Swaps in a nanobody against a bacterial alpha-D-phosphohexomutase C-terminal domain-containing protein

Target: MIQEVYDVVGSFAMGRIDLHITEEIKQTVLANCKAGKYASFGNYTIEKVEDLDGFKFHLGNGEWVMIRASGTEPVLRVYSESSTQEKAEAILQACKHTILA

Starting nanobody, numbered sequentially along the chain: QVQLVESGGGLVQAGGSLRLSCAASGFTFSVWRMEWYRQAPGKEREGVALIEGSGHGTRYADSVKGRFTISRDNAKNTVYLQMNSLKPEDTAVYYCNVLSLSPDDGLAPYWGQGTQVTVSA

Predicted structure:
């Protein structure tokens, strides 16, 4: 978890998980992201997607989740941001559940 | 490699204005939230302002609300801090910061060298 965000201007927390998967699953998830298959991650409705650096899914209220592929490993890295660490982790798990379902 | 270079600090009379700039390179600038921090002598570093990567949202420390404005120019990879109605208590070294990707695909904080702001009474 990220411990160096000293945010006296407000509460922001960021999370990260690595999904260790087969290359086939990795490419399927990336294709689904590109095709716009995902409308939500669990209870989080996707409002906008940016694909400048991986796929960044905006969830409203300053919350987001990003999926980035490792260039050389069968790994998808998932990053999130929310107002608390607990919420950032919840977003990561919702995303993981959805894309690996 | 991530680099952040602050500029625009200086000596100014109370009530005056300064605009700080932070030139960024080595990462996808528009993806990441940027922050300004400051550290006065003998005090802990404190957050001043932040701006989301898209420019969608900003937040400010209570002590600077209404006087400071953070902005960014994603075409120039630069974040700004417009400081108005400066007070002696704003005297500090101002740093820009980003929490972005490290070479091992983790997240790490990156700091600039800082720029000194001195507000005389």
């Amino acid at each position: 978890m990220i411990q160096e965000v000293y945010d006296v201007v407000g509460s922001f927390a960021m999370g990260r998980i690595d999904l260790h998967i087969t290359e086939e699953i990795k490419q399927t998830v990336l294709a689904n992201c590109k095709a716009g298959k995902y409308a939500s991650f669990g209870n989080y409705t996707i409002e906008k997607v940016e694909d400048l650096d991986g796929f960044k899914f905006h969830l409203g209220n300053g919350e987001w989740v990003m999926i980035r592929a490792s260039g050389t490993e069968p790994v998808l890295r998932v990053y999130s941001e929310s107002s608390t660490q607990e919420k950032a982790e919840a977003i990561l798990q919702a995303c993981k559940h959805t894309i690996l379902a | 490699q991530v680099q952040l270079v602050e500029s625009g600090g200086g000596l100014v009379q109370a009530g005056g204005s300064l605009r700080l700039s932070c030139a960024a390179s080595g990462f996808t600038f528009s993806v990441w939230r940027m922050e300004w921090y400051r550290q006065a002598p003998g005090k802990e570093r404190e957050g001043v302002a932040l701006i989301e990567g898209s420019g969608h949202g900003t937040r400010y420390a209570d002590s600077v609300k209404g006087r400071f404005t953070i902005s960014r120019d994603n075409a120039k990879n630069t974040v700004y801090l417009q400081m108005n109605s400066l007070k002696p208590e704003d005297t500090a070294v101002y740093y820009c910061n980003v929490l972005s990707l490290s070479p091992d695909d983790g997240l790490a904080p990156y700091w600039g060298q800082g720029t000194q702001v001195t507000v005389s009474a």

All structures and binding effects here are computed rather than measured, so they may be mistaken.

1. The binder gets tryptophan in place of Val31 (CDR1), methionine in place of Leu99 and phenylalanine in place of Asp105 (both CDR3). On the target, Val31 made a backbone hydrogen bond to Lys56, and Leu99 touched Ile2, Val5 and Met14. Asp105 had a salt bridge with Arg77 and backbone bonds to Arg16 and Tyr79. The calculation strongly favors this candidate, which becomes the running best. In a shifted pose, Trp31 keeps its bond and spreads across target residues Glu50 to Asp53, Lys56 and Met66. Met99 retains only Met14, while Phe105 keeps its backbone bonds and rests on Arg77 without the salt bridge. The broad tryptophan contact probably helps, but three simultaneous swaps leave the credit unassigned.

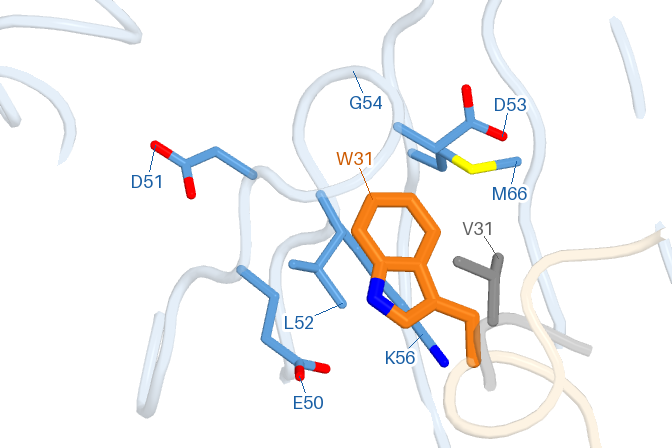
Tryptophan in place of Val31 near Glu50 to Gly54, Lys56 and Met66, with the old side chain gray, the new one orange and target residues blue. Only one of the repeated predictions is pictured each time, with dashes for its possible hydrogen bonds; the description keeps to bonds found in a majority of the models.

2. Valine returns in place of Trp31, removing the ring that covered the target's Glu50 to Asp53, Lys56 and Met66. This is strongly disfavored. No reliable binding mode emerges even with Met99 and Phe105 present, so the tryptophan matters in its own right, presumably because valine cannot span that patch.

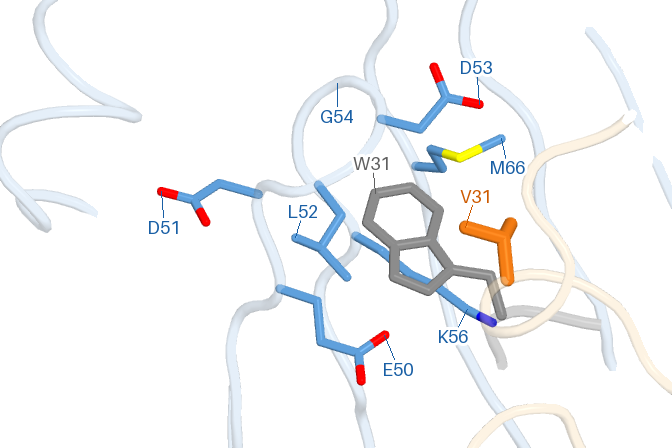
Valine in place of Trp31, with target residues Glu50 to Gly54, Lys56 and Met66.

3. This candidate has valine in place of Glu52 (CDR2), threonine in place of Phe105 and alanine in place of Leu107 (CDR3). Glu52 grazed the target's Asn61 and Gly62, Phe105 lay against Arg77, and Leu107 touched Met14 and Tyr79. The calculation heavily disfavors the set. As the binder shifts, Val52 meets Phe12 and Glu81, Thr105 only brushes Arg77 and loses its backbone bonds, and Ala107 touches Arg16 instead of its old partners. Shrinking two CDR3 side chains may cost more than the new contacts return.

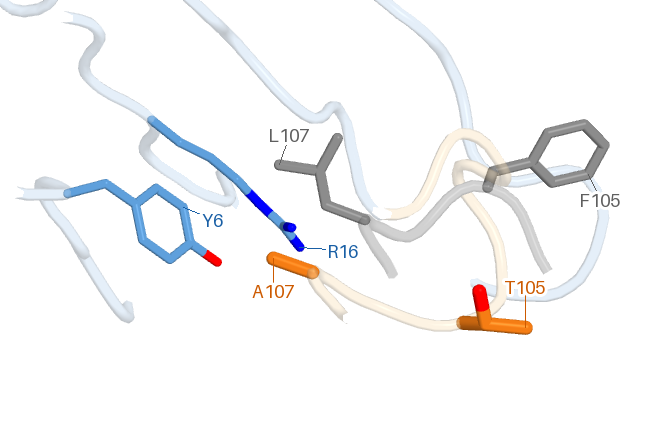
Alanine in place of Leu107 and threonine in place of Phe105 near target Tyr6 and Arg16, with the old binder laid onto the new pose.

4. In the framework, phenylalanine goes in place of Ala49, which just reached the target's Val9. The swap is strongly disfavored. Phe49 finds no lasting target contact, the pose moves, and the binder's Leu50 loses Val9. The ring may disturb its neighbours while adding nothing itself.

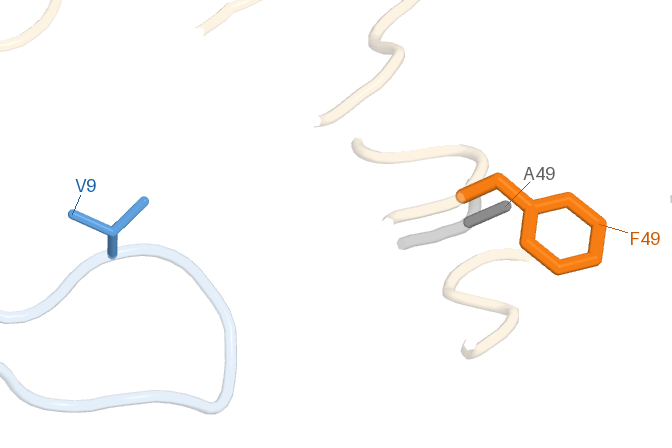
Phenylalanine in place of Ala49, with target Val9.

5. Next is tyrosine in place of Met99, which lay against the target's Met14. The calculation disfavors it by a wide margin. Tyr99 touches Val5 instead and the binder is displaced, suggesting that a rigid, polar-tipped ring fits this hydrophobic spot less well than a flexible chain.

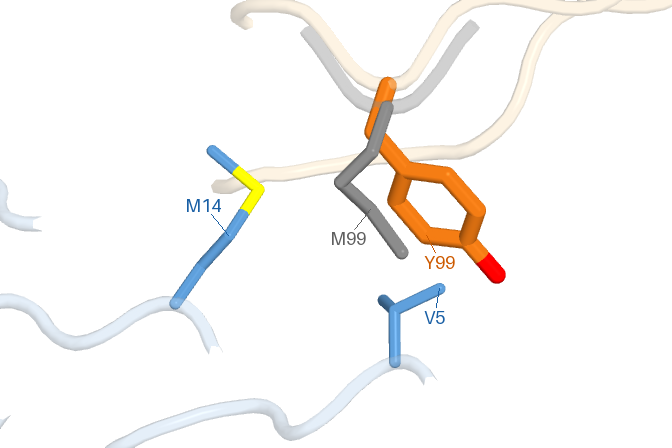
Tyrosine in place of Met99, with target Val5 and Met14.

6. Leucine goes in place of framework Gly47, isoleucine in place of Ala49 and leucine in place of Phe105. The first two skimmed the target's Val9, while Phe105 touched Arg77 and bonded to Arg16 and Tyr79. Together they are strongly disfavored. The binder's placement becomes uncertain, and the framework bulk cannot be separated from the lost ring as the cause.

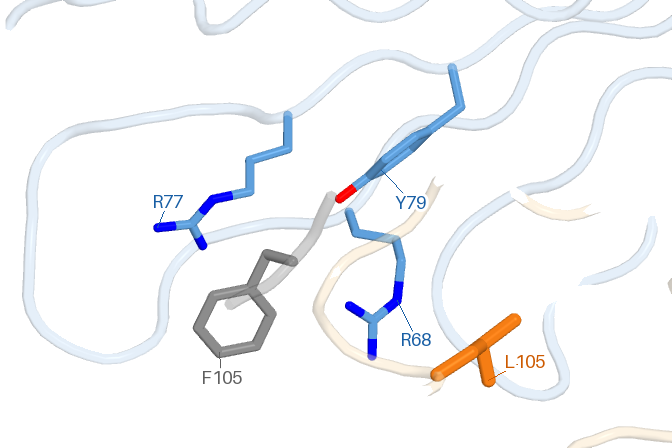
Leucine in place of Phe105 near target Arg68, Arg77 and Tyr79, with the variant laid onto the earlier pose.

7. With tryptophan in place of Leu107, the residue touching the target's Met14 and Tyr79 grows. This is heavily disfavored, and no dependable complex is predicted. The space may simply be too tight for a double ring.

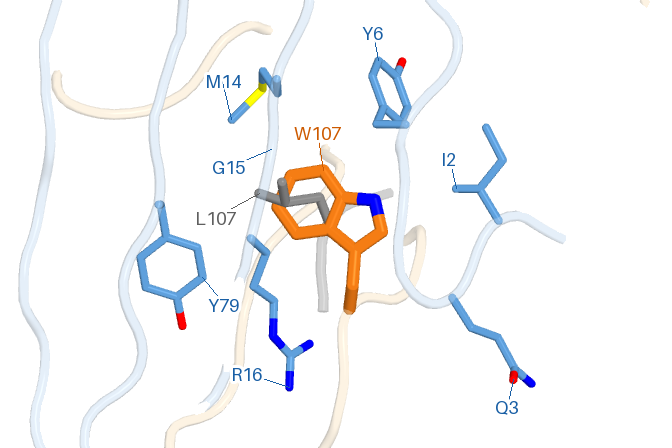
Tryptophan in place of Leu107, with target residues including Tyr6, Met14, Arg16 and Tyr79.

8. Elsewhere in CDR3, tyrosine goes in place of Leu101, which rested on the target's Arg68 and Tyr79. The calculation strongly disfavors the swap and cannot settle on a pose. Aromatic rings often pair well with arginine, but this one may be hard to accommodate in the existing loop.

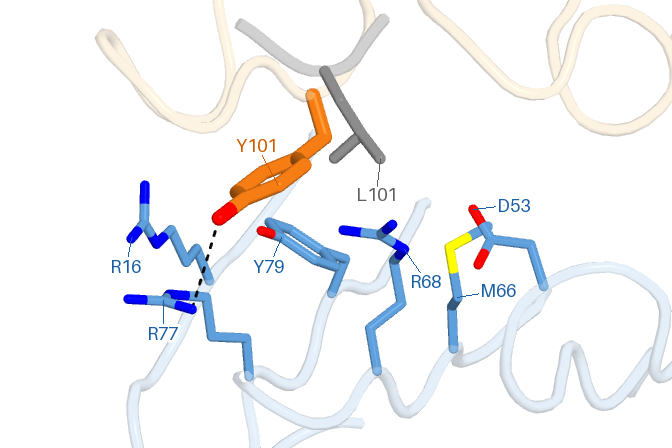
Tyrosine in place of Leu101, with target residues including Asp53, Met66, Arg68 and Tyr79.

9. Isoleucine in place of Phe105 changes only the residue lying on the target's Arg77 and bonded to Arg16 and Tyr79. It is sharply disfavored, leaving no trustworthy pose. Hydrophobicity alone seems insufficient, perhaps because a flat ring suits the arginine better.

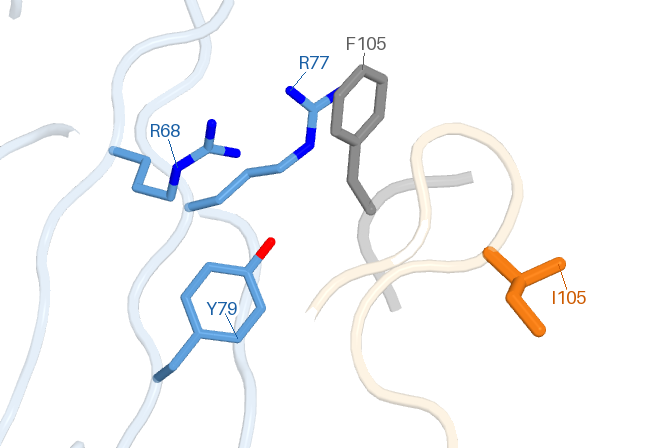
Isoleucine in place of Phe105 near target Arg68, Arg77 and Tyr79, with the variant laid onto the earlier pose.

10. In CDR2, isoleucine goes in place of Leu50, which touched the target's Val9 and Phe12. The calculation is about indifferent, so leucine stays. Ile50 keeps Phe12 and drops Val9, which suggests that the latter contact is dispensable.

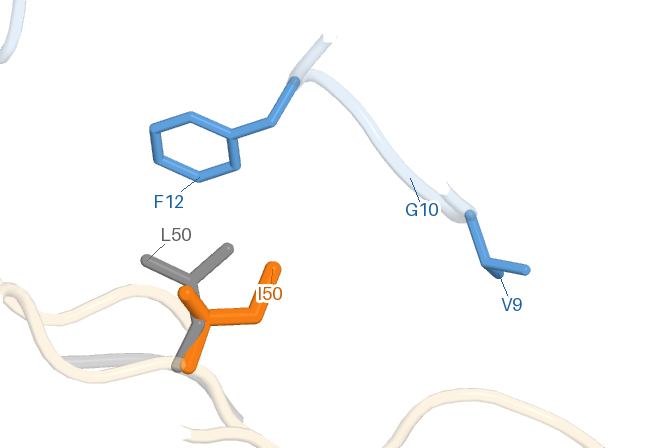
Isoleucine in place of Leu50, with target Val9, Gly10 and Phe12.

11. This candidate puts tryptophan in place of Leu101, next to the target's Arg68 and Tyr79. It is strongly disfavored. As with tyrosine, no credible pose results, consistent with large rings fitting poorly here.

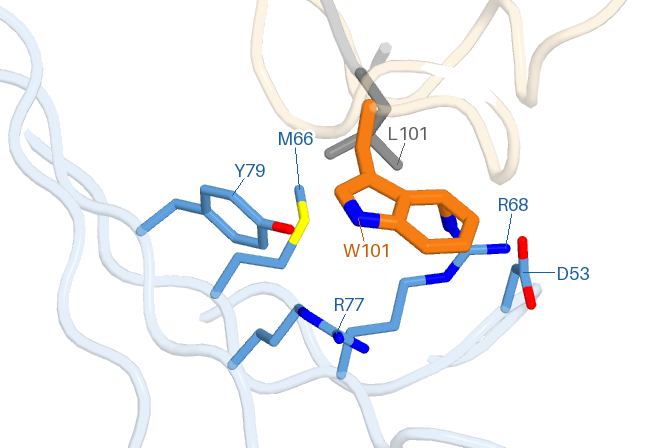
Tryptophan in place of Leu101, with target Asp53, Met66, Arg68, Arg77 and Tyr79.

12. Methionine goes in place of Phe105, with its contacts to the target's Arg16, Arg77 and Tyr79. The calculation heavily disfavors it. Met105 still touches Arg77 and bonds to Arg16, but the backbone bond to Tyr79 is gone. The ring may help hold the loop where that bond can form.

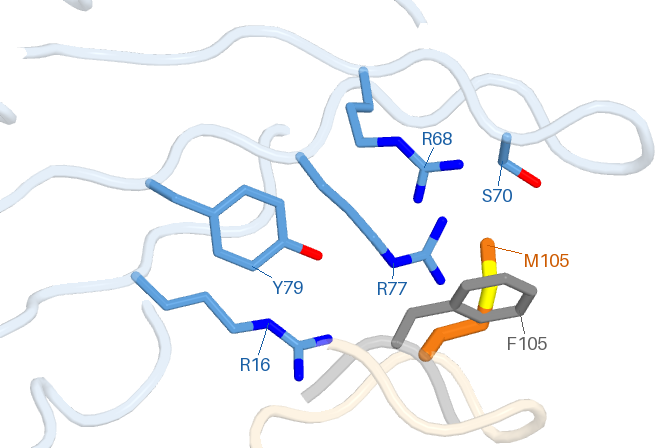
Methionine in place of Phe105, with target Arg16, Arg68, Ser70, Arg77 and Tyr79.

13. Methionine in place of Ala49 lengthens a side chain that grazed the target's Val9. This is neither favored nor disfavored to any real degree, and alanine stays. Met49 makes no steady target contact, and its flexibility may let it fit where phenylalanine does not.

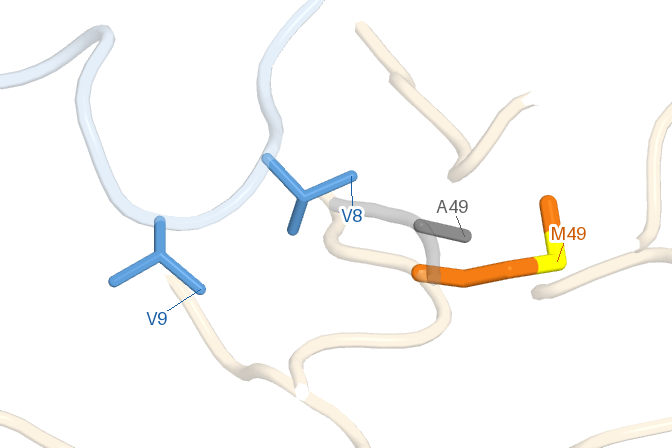
Methionine in place of Ala49, with target Val8 and Val9.

14. The swaps are lysine in place of Gly47, phenylalanine in place of Ala49 and serine in place of Leu101. The first two residues skimmed the target's Val9, and Leu101 touched Arg68 and Tyr79. The combination is plainly disfavored. Lys47 reaches Val9, Phe49 has no steady partner, and Ser101 hydrogen-bonds to Arg68 while touching Tyr79. However, the pose shifts, Leu50 loses Val9, and Phe105 loses Arg16 and Arg77. Phe49 is a suspect, though the penalty is milder than with it alone, so the other swaps may partly compensate.

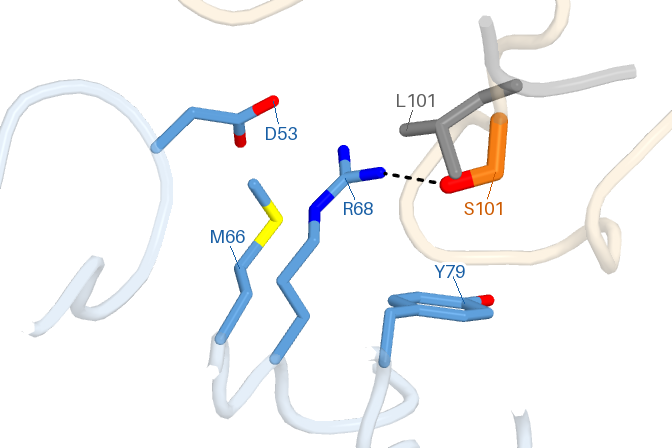
Serine in place of Leu101, with target Asp53, Met66, Arg68 and Tyr79.

15. CDR3 takes tyrosine in place of Leu101, glutamine in place of Phe105 and aspartate in place of Gly106. On the target, these touched Arg68 and Tyr79, lay on Arg77, and brushed Arg16 and Tyr79, respectively. The calculation strongly disfavors the trio. Tyr101 does fit here, adding Met66 and a hydrogen bond to Asp53, and Asp106 forms a salt bridge with Arg16. Gln105, though, retains only a faint touch on Tyr79. The new polar contacts apparently cannot offset what is lost.

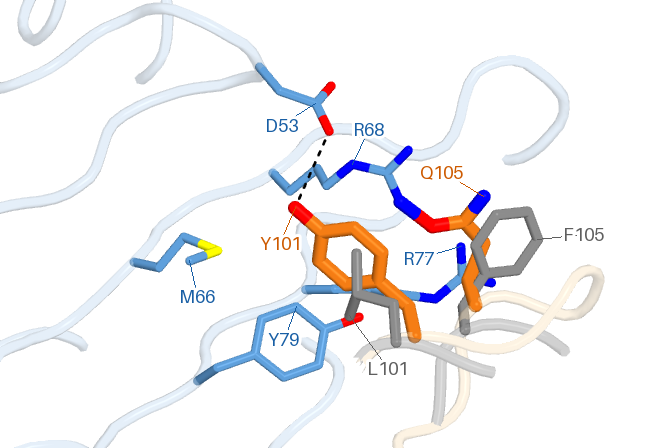
Tyrosine in place of Leu101 and glutamine in place of Phe105, with target Asp53, Met66, Arg68, Arg77 and Tyr79.

16. Serine in place of Phe105 puts a small polar group where the ring met the target's Arg77. This is heavily disfavored, with no convincing pose. Together with the isoleucine and methionine results, it points to a need for the ring's size and shape.

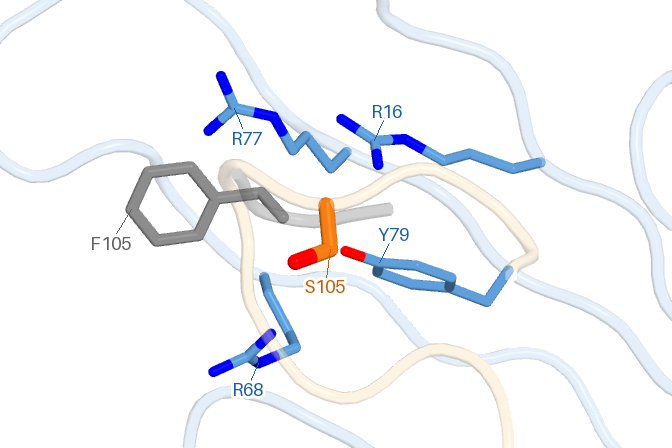
Serine in place of Phe105, with target Arg16, Arg68, Arg77 and Tyr79.

17. Valine goes in place of Gly47, the framework residue that just reached the target's Val9. The calculation clearly favors it, and it becomes the running best. Val47 has no steady target contact, although the binder's Thr28 gains one with Asp53. The contacts do not really explain the gain, which may be indirect.

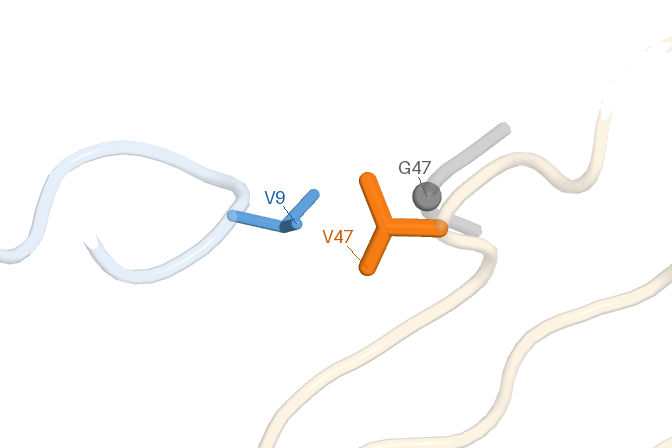
Valine in place of Gly47, with target Val9.

Candidate 17 is the best overall, carrying Trp31, Val47, Met99 and Phe105. It is strongly favored over the start, with moderate confidence in its predicted interface.

Final sequence: QVQLVESGGGLVQAGGSLRLSCAASGFTFSWWRMEWYRQAPGKEREVVALIEGSGHGTRYADSVKGRFTISRDNAKNTVYLQMNSLKPEDTAVYYCNVMSLSPDFGLAPYWGQGTQVTVSA

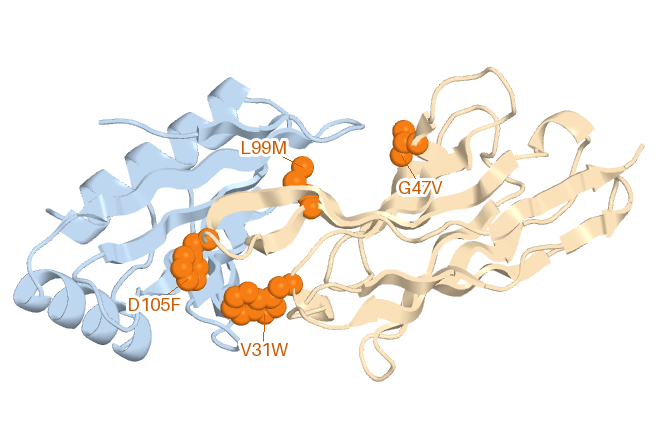
The final complex, with the target pale blue, the binder pale orange and side chains that differ from the start as orange spheres.

For this target, the predictions favor two aromatic anchors on the binder: tryptophan at 31, covering the target's Glu50 to Lys56 and Met66, and phenylalanine at 105, resting on Arg77 with its backbone bonded to Tyr79. They also favor medium-sized, nonaromatic hydrophobic residues in CDR3: Met99 against the target's Val8 and Met14, Leu101 against Arg68 and Tyr79, and Leu107 against Tyr6, Met14 and Tyr79.

Leucine or isoleucine serves at binder position 50 against the target's Phe12, and valine is preferred to glycine at 47. The binder's Thr28 hydrogen bond to Asp53, Trp32 contacts with Met14, Trp64 and Met66, Arg33 salt bridge with Glu81 and Tyr37 contact with Val9 complete the modelled interface, though none of those residues is varied.

The predictions argue against shrinking binder residue 31, giving up the ring at 105, or adding the rings tried at 49, 99, 101 and 107. New hydrogen bonds or salt bridges do not rescue the candidates that disturb the anchor at 105.